Side-chain changes in a minibinder directed at HsaB

The starting design is a 66-residue, three-helix minibinder modelled against HsaB, the reductase subunit of a flavin-dependent monooxygenase from Actinomycetes.

Target sequence: MFVRAVEAPVSNAPSRPATAPRGLPADQFLPLAAALPTGVSVVTSLNVLGAPMGMTSGAVCSLSCEPPLMLVCMGERSRTLTAVLGHGAFCVNVLAADATTLAERFAGRGADKFAGVSWRPGRAGAPVLTEHTVAHLACEVLRTVDGGDHTMVIGLVVEGDGRPDVLPLLYHRRRYAGFPPPP

Starting binder sequence: MTEAERKHEQTKALVREMLKEARNSKGSEDAQEINEEFKEKFLERFPELSLNALNKALFEVAAELR

All structures and effects on binding described here are computed predictions, not measurements.

Helix 3 supplies much of the interface. Along it, binder L51 lies against target E76 and R77, N52 hydrogen-bonds to target D146, and N55 bonds to the backbone of target E76. Binder N55, L58 and F59 gather around target L85, while binder A62 rests on target G86 and the terminal R66 bonds to the backbone of target G86 and H87. From helix 2, N35, E36 and K39 reach target L49, R79 and T82, respectively, and R23 of helix 1 meets target V48. Each design is made from, and compared with, the best one so far, called the template.

The first design carries N52→Y and ranks lower than the starting template. The asparagine hydrogen-bonds to target D146, whereas the tyrosine variant cannot be placed reliably on the target. The large ring may be hard to accommodate in this arrangement of the complex.

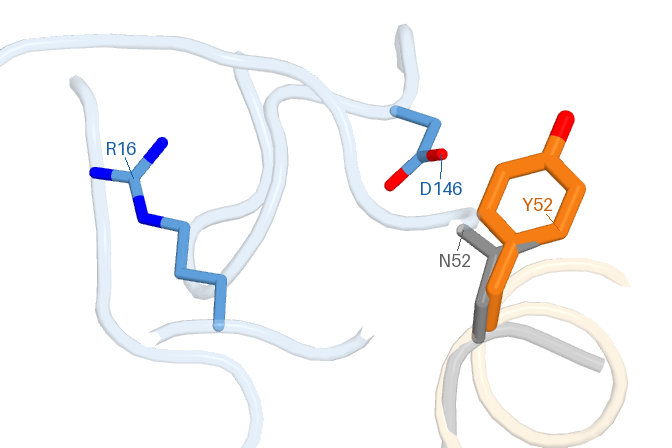
Binder N52→Y beside target R16 and D146, with the old side chain gray, the new one orange and target residues blue. The close-ups each come from a single predicted structure, whose polar contacts are dashed; some don't hold up in repeat predictions, and the text doesn't count them.

With N52→H, predicted binding is essentially unchanged. Histidine keeps both the hydrogen bond and the packing with target D146, apparently serving as an equivalent polar partner. The template retains N52.

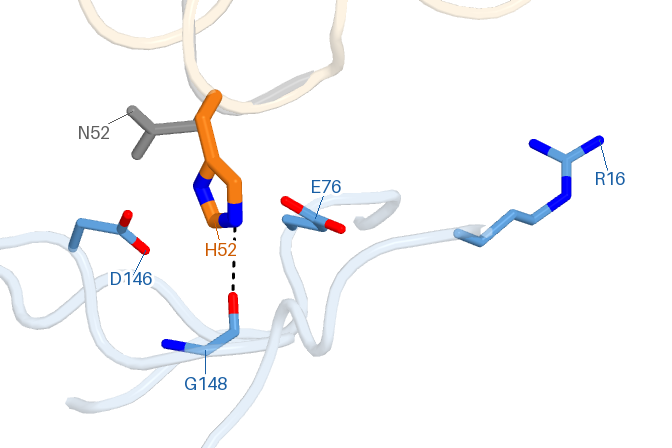
Binder N52→H with target R16, E76, D146 and G148.

The pair K39→A and F59→H ranks worse. In the template, the lysine bonds to target T82 and the backbone of E76 and S78, and the phenylalanine covers target L85, V141 and R143. The variant has no dependable binding mode. Lost hydrogen bonds, a more polar ring, or both could be responsible.

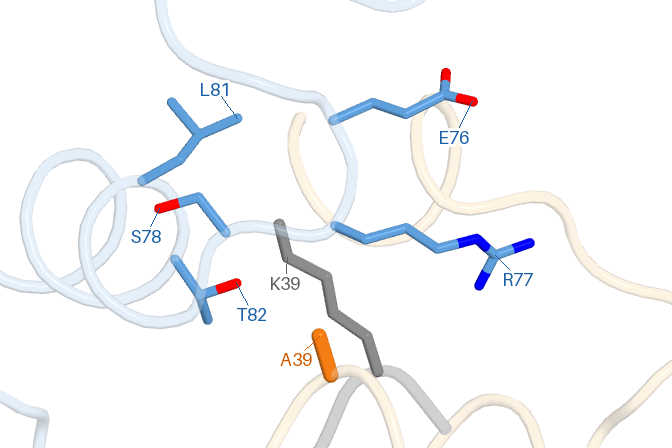
Binder K39→A near target E76, S78 and T82.

N55→R weakens predicted binding. Asparagine bonds to the target E76 backbone and touches L85, but with arginine the binder's position is uncertain. A long, charged side chain plausibly suits this partly nonpolar site poorly.

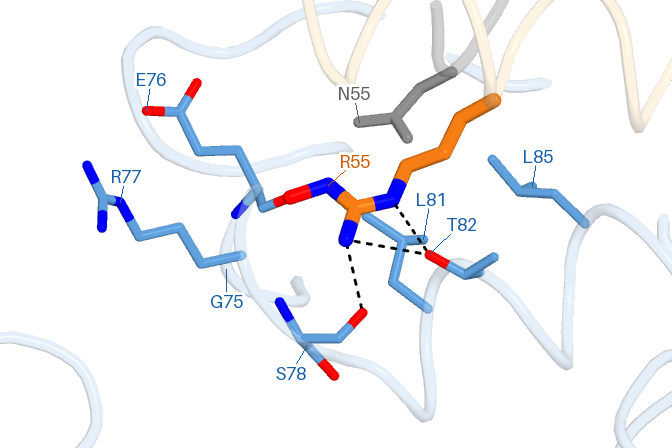
Binder N55→R among target E76, L81, T82 and L85.

The design with N55→Y ranks far higher and becomes the template. Tyrosine preserves the bond to the target E76 backbone and packs against E76 and L81 as well as L85, suggesting that it fills the site better while still satisfying the polar backbone. The whole binder also shifts. Its S28 now bonds to target N47, its E29 forms a salt bridge with target R79, and its Q32 lies against that same arginine. Binder K39 gives up its bonds to the target backbone.

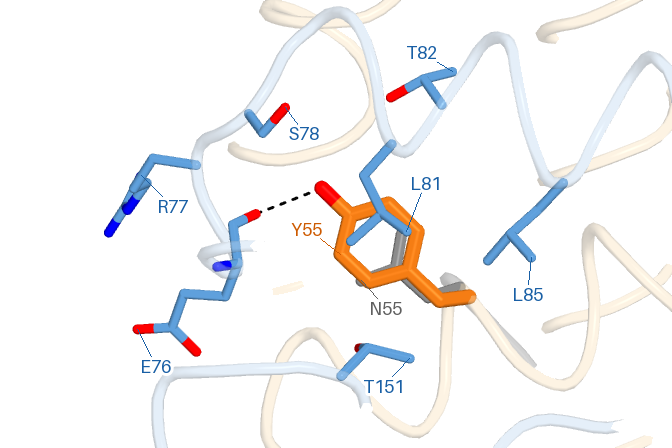
Binder N55→Y among target E76, L81, T82 and L85.

L51→M leaves the ranking about level and is not kept. Leucine contacts target E76 and R77, and methionine only E76, so this exchange of nonpolar side chains seems tolerated.

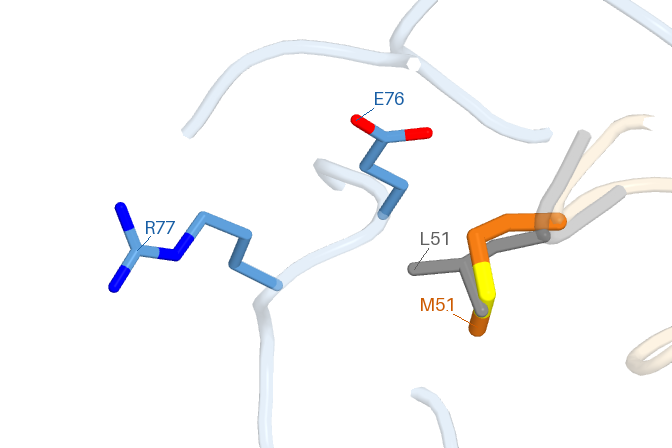
Binder L51→M beside target E76 and R77.

Combining N35→E with N52→Y strengthens predicted binding, and both changes enter the template. The glutamate rests against target T82, which N35 only grazes. Binder N52, in the shifted pose, bonds to target D146, T151 and the G148 backbone. Tyrosine instead bonds to the side chain and backbone of target T144 and spreads over the strand residues T144, V145, D146 and T151. Since N52→Y alone ranks lower in the starting design, its effect probably depends on Y55, E35 or both, and neither new change can be credited separately.

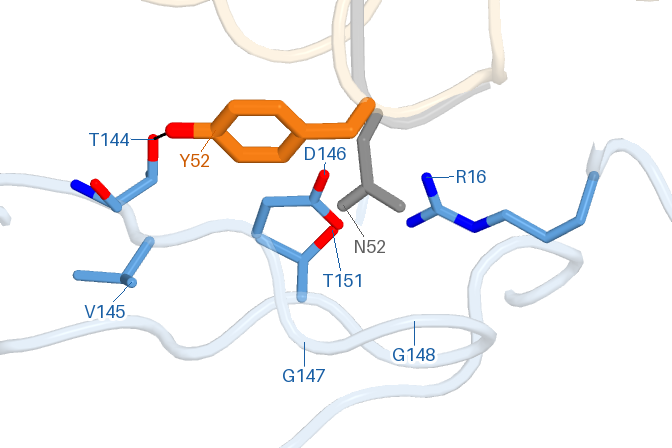
Binder N52→Y with target T144, V145, D146 and T151.

A design bearing R23→W and S50→Q ranks far lower. Binder R23 leans on target V48, and S50, in a binder loop, only skims target S15 and R16. No reliable complex emerges for the variant, and the two changes cannot be disentangled.

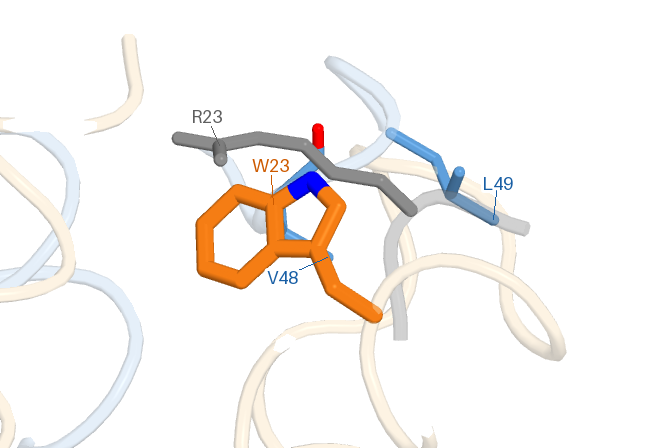
Binder R23→W, overlaid on the template pose, near target V48 and L49.

For E48→V with A62→W, predicted binding is much weaker. Binder E48 has only marginal contact with target P17, while A62 sits directly on target G86. The variant's placement is unresolved. Tryptophan may not fit where the helix approaches a glycine so closely, although the loop change could also contribute.

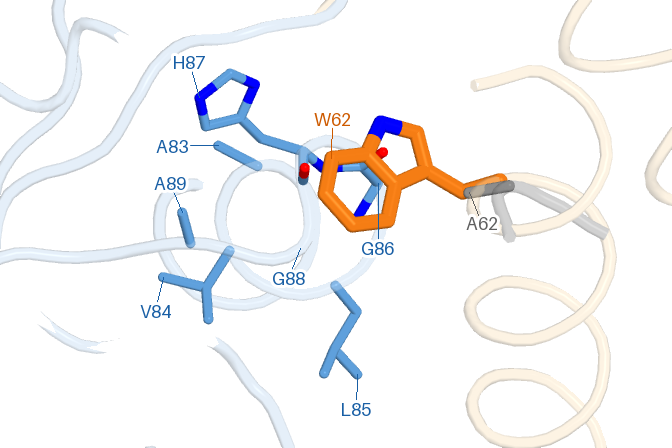
Binder A62→W, overlaid on the template pose, near target L85, G86 and H87.

R23→Y together with L58→F ranks worse. Tyrosine only brushes target V48 and L49, where arginine packs against V48, and phenylalanine meets the same target residues as leucine: T82, L85 and G86. Elsewhere, binder F59 gains contact with target L85, and binder E36 loses contact with target R79. Looser packing at V48 or R79 may explain the decline, but neither change is tested alone.

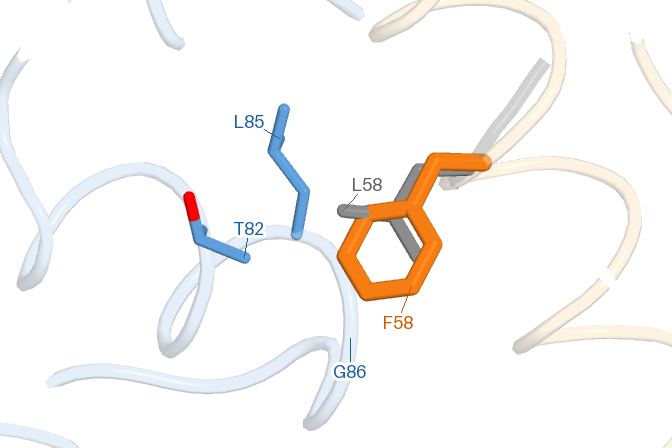
Binder L58→F with target T82, L85 and G86.

The single change S50→W ranks far worse. Serine lies at the fringe of target S15 and R16, and the tryptophan variant finds no well-defined pose. So slight a contact does not explain the loss, which may reflect crowding or a disturbed binder loop before helix 3.

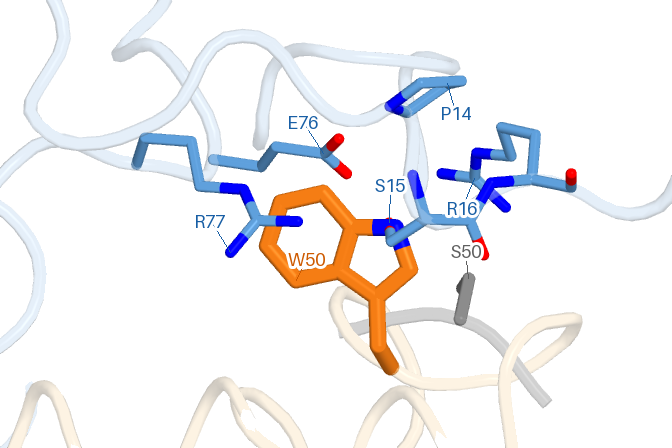
Binder S50→W, overlaid on the template pose, near target P14, S15 and R16.

With R23→I, predicted binding is much weaker. Arginine contacts target V48, and with isoleucine the binder cannot be positioned with confidence. A nonpolar partner for this valine is apparently not enough, and the reach and flexibility of arginine may matter.

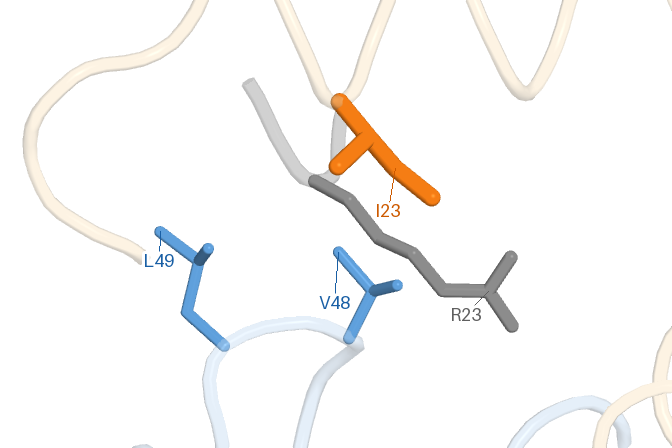
Binder R23→I, overlaid on the template pose, beside target V48 and L49.

The reversion Y55→N ranks far lower. It removes the ring that lies against target E76, L81 and L85, and leaves the binding mode uncertain. Asparagine can bond to the E76 backbone, as it does in the starting design, so the ring's packing is probably the important difference.

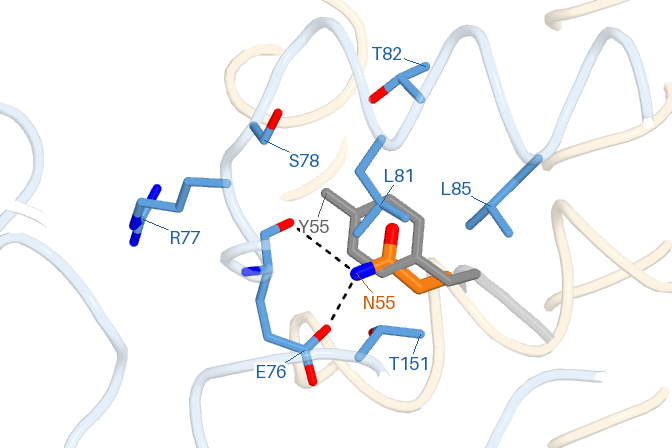
Binder Y55→N among target E76, L81 and L85.

Y55→T ranks far worse as well, with no trustworthy placement. Threonine has a hydroxyl, but is presumably too short to reach the target E76 backbone while covering L81 and L85.

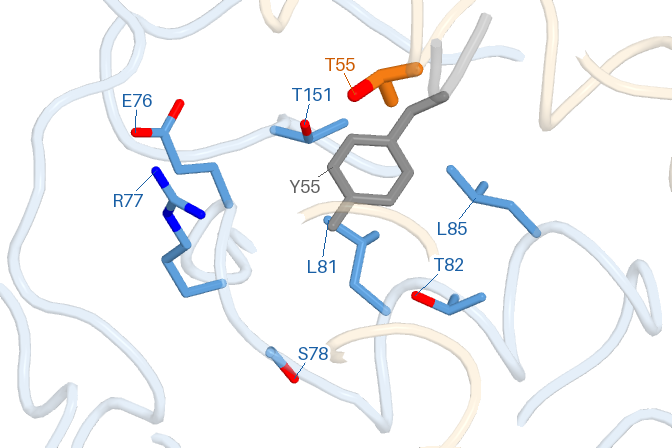
Binder Y55→T, overlaid on the template pose, among target E76, L81 and L85.

Pairing E48→Q with L51→R greatly weakens predicted binding. Binder E48 hardly meets target P17, whereas L51 nestles against target S15, E76 and R77 and has a backbone hydrogen bond with S15. The variant lacks a convincing pose. Repulsion between the new arginine and target R77 is one possibility, though an effect of E48→Q cannot be excluded.

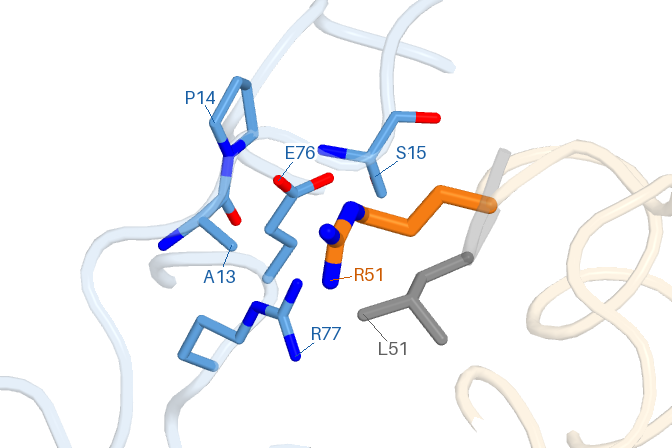
Binder L51→R, overlaid on the template pose, near target S15, E76 and R77.

The design with E33→Q and E40→K ranks about the same, and the template stands. Position 33 has no persistent target contact in either form. The lysine forfeits the salt bridge from binder E40 to target R77, and binder A31, Q32 and E36 lose contact with target L49, M53 and R79, respectively. These helix 2 contacts therefore appear to add little.

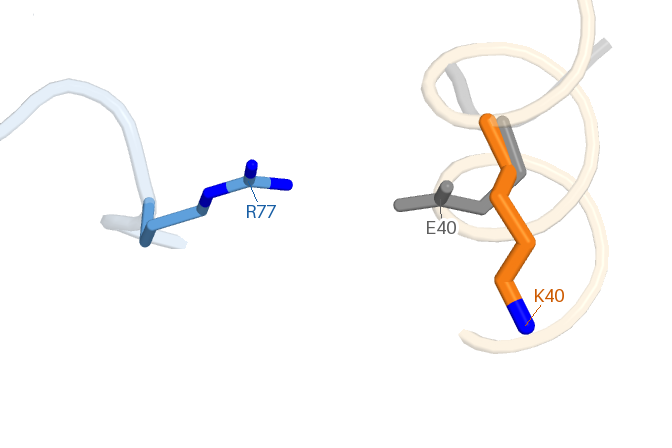
Binder E40→K beside target R77.

The best design overall carries N35→E, N52→Y and N55→Y. It ranks far higher than the starting design, and its interface is predicted with confidence.

Final binder sequence: MTEAERKHEQTKALVREMLKEARNSKGSEDAQEIEEEFKEKFLERFPELSLYALYKALFEVAAELR

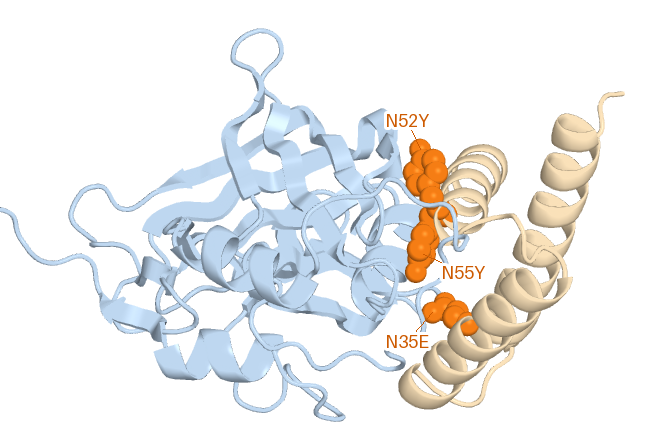
The whole final complex, with the target pale blue, the binder pale orange and side chains that differ from the start as orange spheres.

The predictions favor an interface centred on binder helix 3. The clearest preference is tyrosine at position 55, which combines a hydrogen bond to the target E76 backbone with packing on L81 and L85; asparagine, threonine and arginine all fare worse. With Y55 present, binder Y52 on the target strand around T144 and binder E35 against target T82 are favored as a pair. Nonpolar side chains at binder positions 51, 58 and 59 and a small one at 62 complete this face, and arginine is preferred at 23, beside target V48. The salt bridge from binder E40 seems dispensable. The predictions argue against tryptophan at binder position 50 and isoleucine at 23 and, less certainly because these changes come in pairs, against aromatic residues at 23, bulk at 62 and positive charge at 51.